# A minibinder for a phosphopantetheine attachment site

The target was a phosphopantetheine attachment site from Gammaproteobacteria: MLDAQQVKNEVLDNIIQEVATILSEKSQPITQLESATAFSELSLTSLDLAELISNLEARYEVDPFEELVAITSVVTIDDLAAAYTLGLSGQSEETHDALSEELKAIKNQTR

The starting design was an 89-residue helical minibinder: SFYERKREVQRFLEFAVLEVLKDRAPVEITDEAIEEVKKEVKKVKSDDLLEIVKIVAERVAEFIGDPKIADEIVDAMLNHPQVRKLLAQ

Predicted complex (target, then binder):
Amino acid sequence: MLDAQQVKNEVLDNIIQEVATILSEKSQPITQLESATAFSELSLTSLDLAELISNLEARYEVDPFEELVAITSVVTIDDLAAAYTLGLSGQSEETHDALSEELKAIKNQTR
Amino acid sequence: SFYERKREVQRFLEFAVLEVLKDRAPVEITDEAIEEVKKEVKKVKSDDLLEIVKIVAERVAEFIGDPKIADEIVDAMLNHPQVRKLLAQ
Repeated sequence: MLDAQQVKNEVLDNIIQEVATILSEKSQPITQLESATAFSELSLTSLDLAELISNLEARYEVDPFEELVAITSVVTIDDLAAAYTLGLSGQSEETHDALSEELKAIKNQTR
Repeated sequence: SFYERKREVQRFLEFAVLEVLKDRAPVEITDEAIEEVKKEVKKVKSDDLLEIVKIVAERVAEFIGDPKIADEIVDAMLNHPQVRKLLAQ
């Protein structure tokens, strides 16, 4: 069972992997990718970001950009990871996933 | 499945709108246009993903008040390899 920080770390790793894959498919140089890396520093179009997010949505079965996070607010890899960590915590019936403060409070109250 | 491909098409449309508007509109207007994509994709009843792309692009262009945006959105969509794969079935 993963705690919230472990979930965020896995999300970060998966995002970095997917970005590297997309850059490789575009025959772009592999750059150093960190959580603080801004997408504007990469040779990616907005539609390349849509490809990344579609892959993440398929993997995690959540869409944080439906209601929770504005797409325009995502500047860095860390911003995208935070969006998915938030989306995963919104699955209130799934206590095995990343837990938000709200889910943890609800679970603690029922004990 | 068709519904999974339609969800991907919606995502690509949202980012096509972002691409077209990013140097031409304030972020608030771009946010509103992206929300319009979400609404319009749900309303369009079609079994043809390319038809959905064209209808939604026109509706967003009407929402913004600039008919040239529709063609730009469609062009951004059709120039991306993953979108071409989605539309080819």

The site centred on the target helix running from Ser46 to Glu57. Target residues Leu47, Leu49, Ala50 and Ile53, with nearby Ile71, formed a nonpolar patch bordered by the acidic Asp48, Glu51, Glu57, Asp63 and Glu66. The binder laid helix 1 across this patch, while helix 2 reached toward target Thr72, and a loop and helix 5 approached target Glu51.

All structures and outcomes were computed, not measured, with each mutation judged by comparing predicted interfaces. Each design was made from the best one so far, called the baseline.

## Design 1: A76V

A76V, in binder helix 4, scored below the starting design. Ala76 had only grazed target Leu47. The larger valine rested against it, but binder His80 lost its contact with target Glu51. The added bulk may have disturbed the neighbouring fit, and alanine was kept.

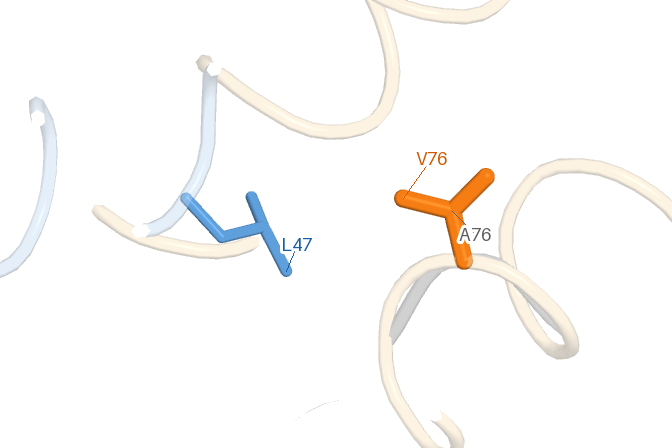
A76V beside target Leu47, with the old binder laid onto the new pose, the old side chain in gray, the new one in orange and the target in blue. Each close-up shows one of several predicted models, with close polar atoms joined by dashes; some don't hold up in repeat predictions, and the text doesn't count them.

## Design 2: Q82R

Q82R, in binder helix 5, outperformed the baseline in silico. Glutamine had simply leaned against target Glu51. Arginine kept that contact, formed a salt bridge with the same residue and hydrogen-bonded to target Asn55. A long, positive side chain evidently suited this acidic edge, and the mutation was carried forward.

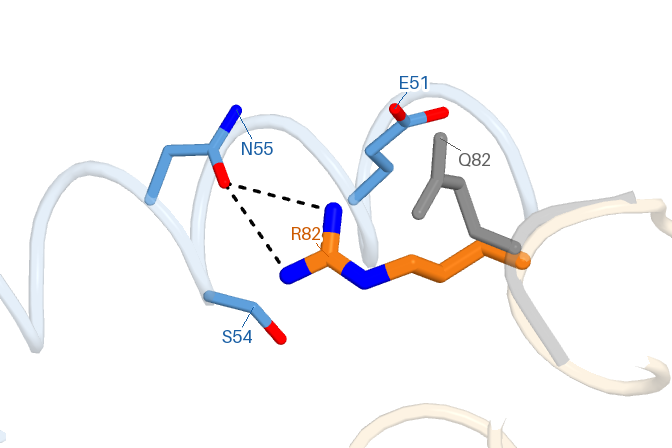
Q82R with target Glu51, Ser54 and Asn55.

## Design 3: R11I

With R11I in helix 1, the binder scored above the baseline. Arg11 had lain across target Ala50 and Ile53 and formed a salt bridge with Asp63. Isoleucine gave up the bridge but covered target Ala50, Ile53 and Ser54. Binder Lys38 also lost a hydrogen bond to the backbone of target Glu66.

A compact hydrocarbon over this largely nonpolar surface was apparently worth more than the lost polar contacts. Ile11 joined Arg82 in the baseline.

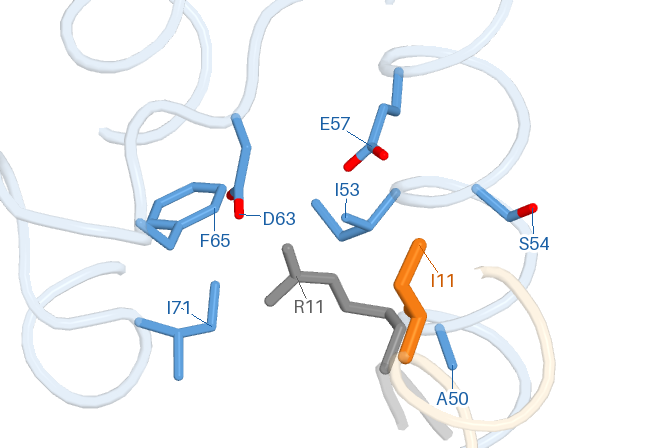
R11I among target Ala50, Ile53, Ser54, Glu57 and Asp63.

## Design 4: F15P

F15P, in the middle of binder helix 1, scored far below the baseline. Phe15 had occupied the heart of the site, touching target Ser46, Leu49, Ala50, Ile53 and Ile71. The proline variant could not be placed reliably on the target. Proline has little reach and lacks the amide hydrogen needed within a helix, so it probably both emptied the patch and distorted the backbone.

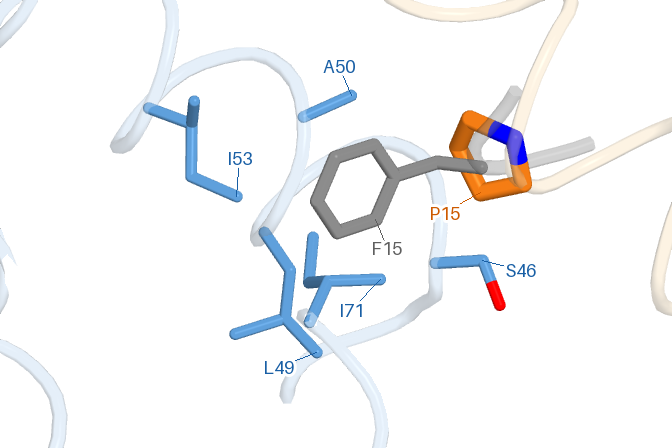
F15P with target Ser46, Leu49, Ala50, Ile53 and Ile71.

## Design 5: E8N

The helix 1 mutation E8N scored about level with the baseline and was not retained. Glu8 had both pressed against target Ser54 and hydrogen-bonded to it. The shorter asparagine kept only the hydrogen bond, and binder Arg82 gained one to the same serine. The negative charge therefore seemed dispensable here.

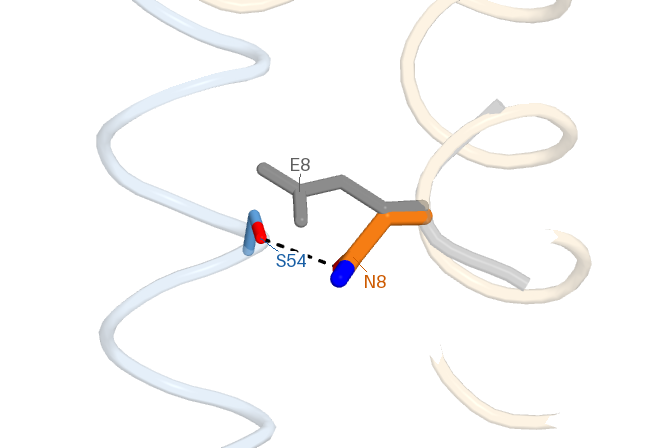
E8N beside target Ser54.

## Design 6: R82E

R82E, a charge reversal in binder helix 5, underperformed by a wide margin in silico. Arginine's salt bridge to target Glu51 and hydrogen bond to Asn55 disappeared, and the binder shifted, leaving Glu82 against target Leu47. Binder Glu8 moved from target Ser54 to Leu47 and Ala50, close to the like charge of Glu51, and binder Phe12 lost target Ala50. Repulsion from the acidic edge plausibly drove the rearrangement.

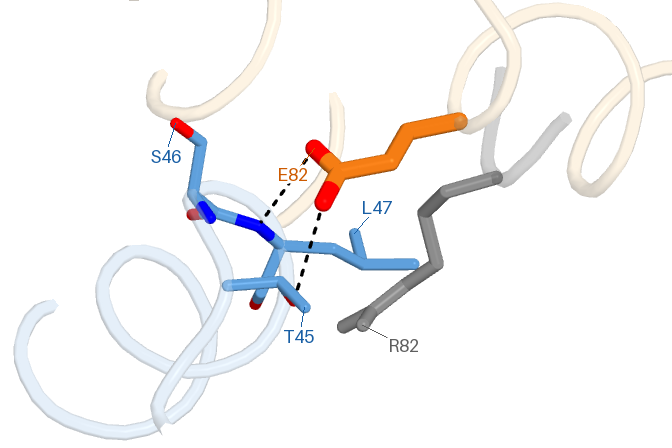
R82E with target Thr45, Ser46 and Leu47, the old binder superimposed on the new pose.

## Design 7: F15M

F15M, in binder helix 1, scored above the baseline. Methionine touched the same target residues as phenylalanine had: Ser46, Leu49, Ala50, Ile53 and Ile71. The contacts alone thus did not explain the gain. A flexible nonpolar chain may have followed the surface better than a rigid ring while, unlike proline, supporting the helix. The baseline now carried Q82R, R11I and F15M.

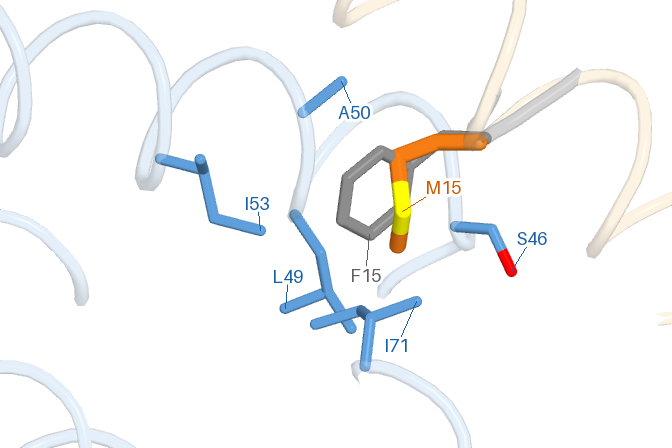
F15M with target Ser46, Leu49, Ala50, Ile53 and Ile71.

## Design 8: I11N

I11N put the design far below the baseline. Isoleucine's packing against target Ala50, Ile53 and Ser54 gave way to hydrogen bonds with Ser54 and Glu57. Elsewhere, binder Arg7 settled against target Glu57, and binder Val27 parted from target Thr72. The new bonds probably could not repay the loss of nonpolar cover, since an amide must give up bonds to water to make them.

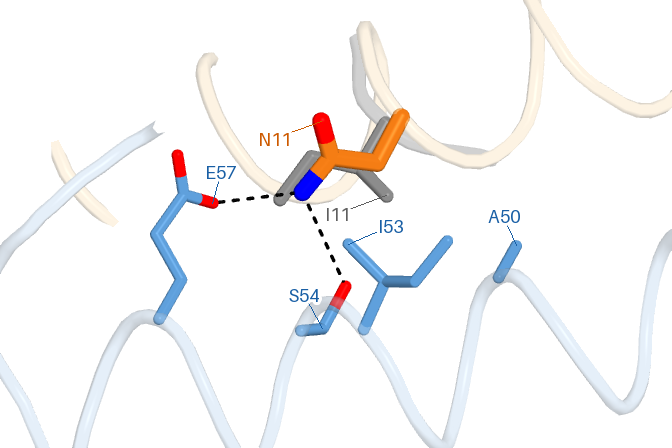
I11N with target Ala50, Ile53, Ser54 and Glu57.

## Design 9: D31Q

D31Q, in binder helix 2, roughly matched the baseline. Asp31 had hydrogen-bonded to target Thr72. Glutamine did so too, added a bond to that residue's backbone and lay against target Ala70 and Thr72. Binder Ile34 gained contact with target Ile71, while binder Arg82 lost its packing against target Glu51. Richer contacts at this margin brought no net benefit, and aspartate stayed.

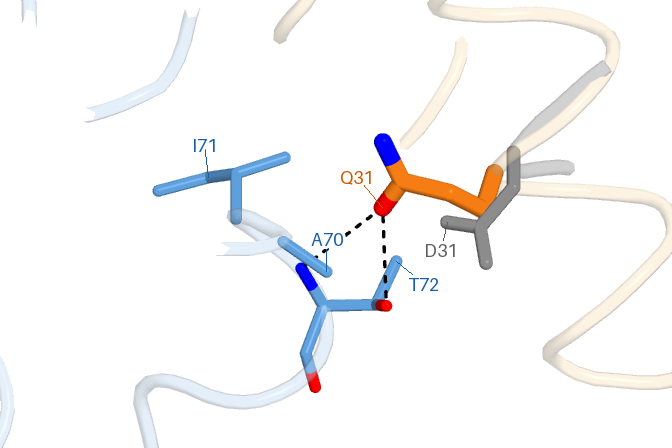
D31Q near target Ala70, Ile71 and Thr72.

## Design 10: I11E

The design carrying I11E heavily underperformed the baseline in silico. In place of isoleucine's nonpolar contacts, glutamate brought a negative charge close to target Glu57 and Asp63. Binder Ala16 and Glu19 lost their packing against target Leu47, as did binder Glu8 against target Ser54, although binder His80 gained a hydrogen bond to the Leu47 backbone. Charge repulsion likely compounded the loss of cover and loosened helix 1.

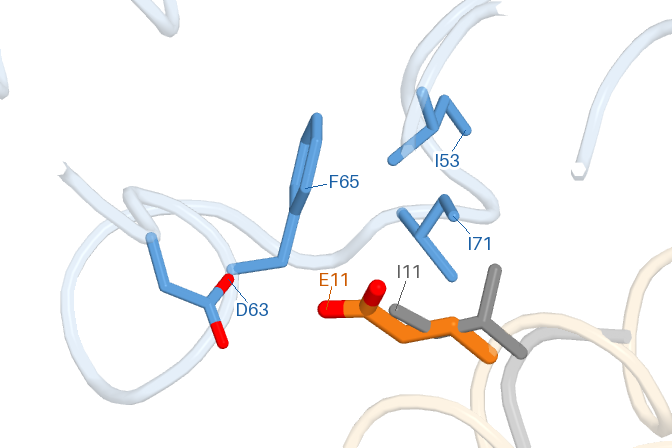
I11E with target Ile53, Asp63, Phe65 and Ile71, the old binder superimposed on the new pose.

## Design 11: E19Q

E19Q, in binder helix 1, scored much the same as the baseline and was not adopted. Like glutamate, glutamine nestled against target Ser46 and Leu47 and hydrogen-bonded to the Ser46 backbone, but it lacked the bond to the serine side chain. Neither that bond nor the charge appeared essential while the other contacts remained.

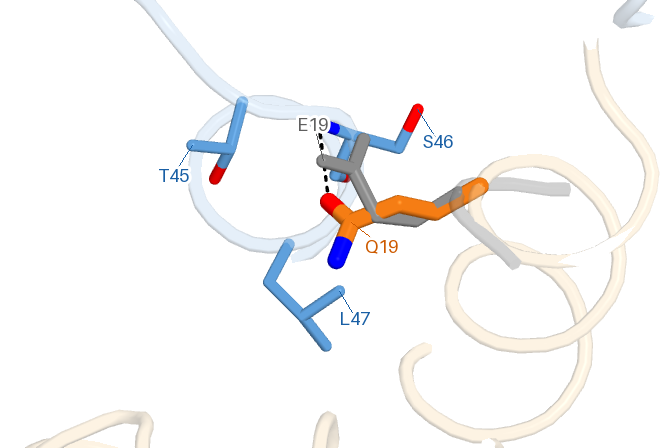
E19Q beside target Thr45, Ser46 and Leu47.

## Design 12: D31Y

With D31Y, the design scored neither clearly above nor below the baseline. Tyrosine traded aspartate's hydrogen bond to target Thr72 for contact with target Ala70, and binder Ile34 again met target Ile71. There seemed to be room for a ring here but no reward for it, so Asp31 remained.

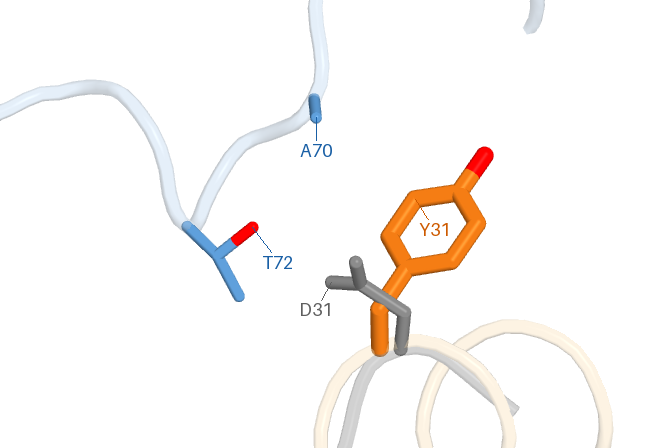
D31Y near target Ala70 and Thr72.

## Design 13: I11Y

I11Y scored far below the baseline. Tyrosine touched target Ile53, Ser54, Glu57 and Asp63 and hydrogen-bonded to both acids. However, it lacked isoleucine's contact with target Ala50, and binder Met15 lost target Ile53. The ring was perhaps too long for this spot, reaching the polar rim at the expense of the central packing.

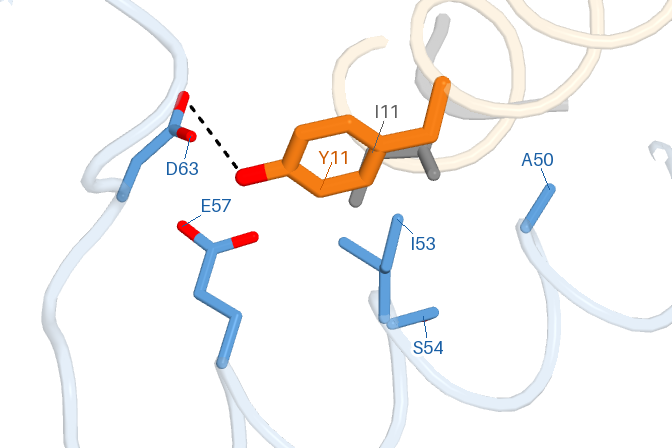
I11Y among target Ala50, Ile53, Ser54, Glu57 and Asp63.

## Design 14: F12L

In silico, the helix 1 mutation F12L greatly underperformed the baseline. Phe12 had spanned target Leu47, Ala50 and Glu51, whereas leucine reached only Ala50. Binder Glu8 also lost its hydrogen bond to target Ser54, and binder His80 its contact with target Glu51. Hydrophobicity alone seemed insufficient without the breadth of the ring.

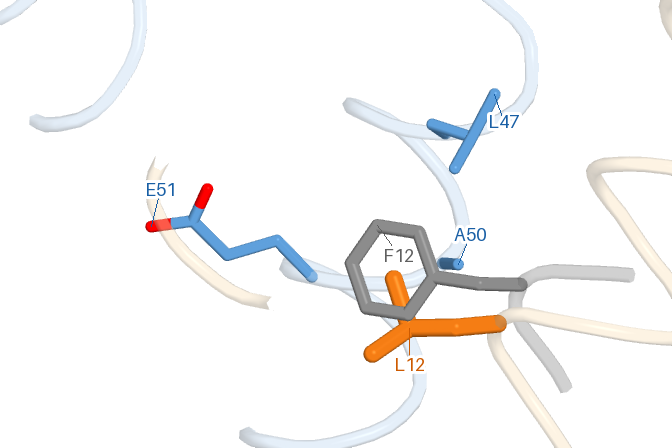
F12L with target Leu47, Ala50 and Glu51.

## Design 15: R7E

R7E, a charge reversal in binder helix 1, scored far beneath the baseline. Arg7 had formed salt bridges with target Glu57 and Asp63. With glutamate, no dependable arrangement of the complex emerged, so its contacts could not be read. Setting an acid opposite these acids presumably turned attraction into repulsion.

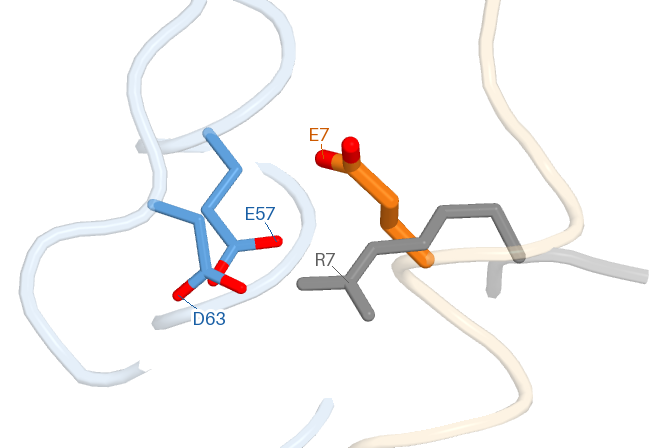
R7E with target Glu57 and Asp63.

## Design 16: F12I

F12I left the design scoring far below the baseline. Isoleucine kept phenylalanine's contact with target Ala50 but missed Leu47 and Glu51. Binder Ala16 and Glu19 also came away from target Leu47, and binder Glu8 lost its hydrogen bond to target Ser54. A restored bond from binder Lys38 to the target Glu66 backbone did not compensate. As with leucine, the smaller side chain probably could not seat the helix as the ring had.

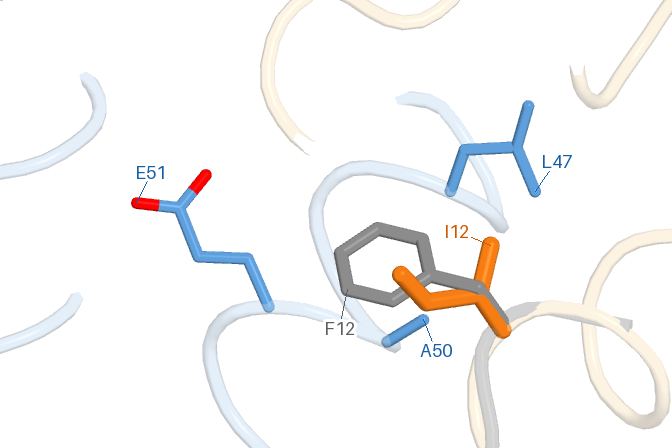
F12I with target Leu47, Ala50 and Glu51.

## Design 17: D31G

D31G scored on a par with the baseline and was not carried forward. Removing the side chain abolished the hydrogen bond to target Thr72 and left no persistent target contact at this position. Together with the glutamine and tyrosine variants, this suggested that binder position 31 contributed little to predicted binding.

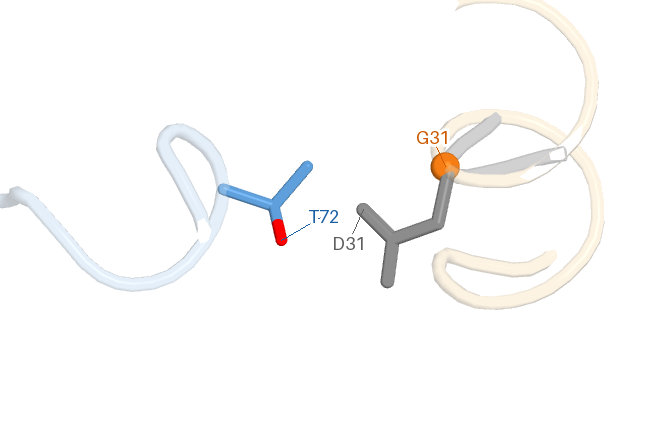
D31G near target Thr72.

## The resulting binder

Design 7, combining Q82R, R11I and F15M, was the best overall and scored far above the start, with a confidently predicted interface.

Its sequence was: SFYERKREVQIFLEMAVLEVLKDRAPVEITDEAIEEVKKEVKKVKSDDLLEIVKIVAERVAEFIGDPKIADEIVDAMLNHPRVRKLLAQ

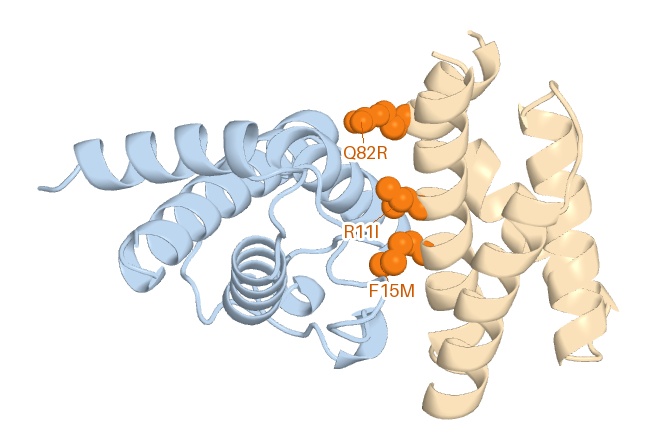
The whole final complex, with the target in pale blue, the binder in pale orange and the side chains that differ from the start as orange spheres.

## What the target wanted from a binder

The predictions favored a closely fitted nonpolar centre on binder helix 1. Position 11 did best with a compact, hydrophobic isoleucine over target Ala50 and Ile53. Position 12 called for phenylalanine's broad ring across target Leu47, Ala50 and Glu51. At position 15, flexible methionine was preferred to phenylalanine against target Leu49, Ile53 and Ile71.

Around that centre, they favored positive charges facing the acidic rim, with binder Arg7 at target Glu57 and Asp63, and binder Arg82 at target Glu51. Binder positions 8 and 19 tolerated neutral amides that still hydrogen-bonded to target Ser54 and Ser46, respectively, and position 31 accepted every replacement tried.

The predictions disfavored glutamate at binder positions 7, 11 and 82, polar or bulky residues at 11, smaller aliphatic residues at 12, proline at 15 and, less severely, valine at 76. Added hydrogen bonds did not help where they came at the cost of the central packing.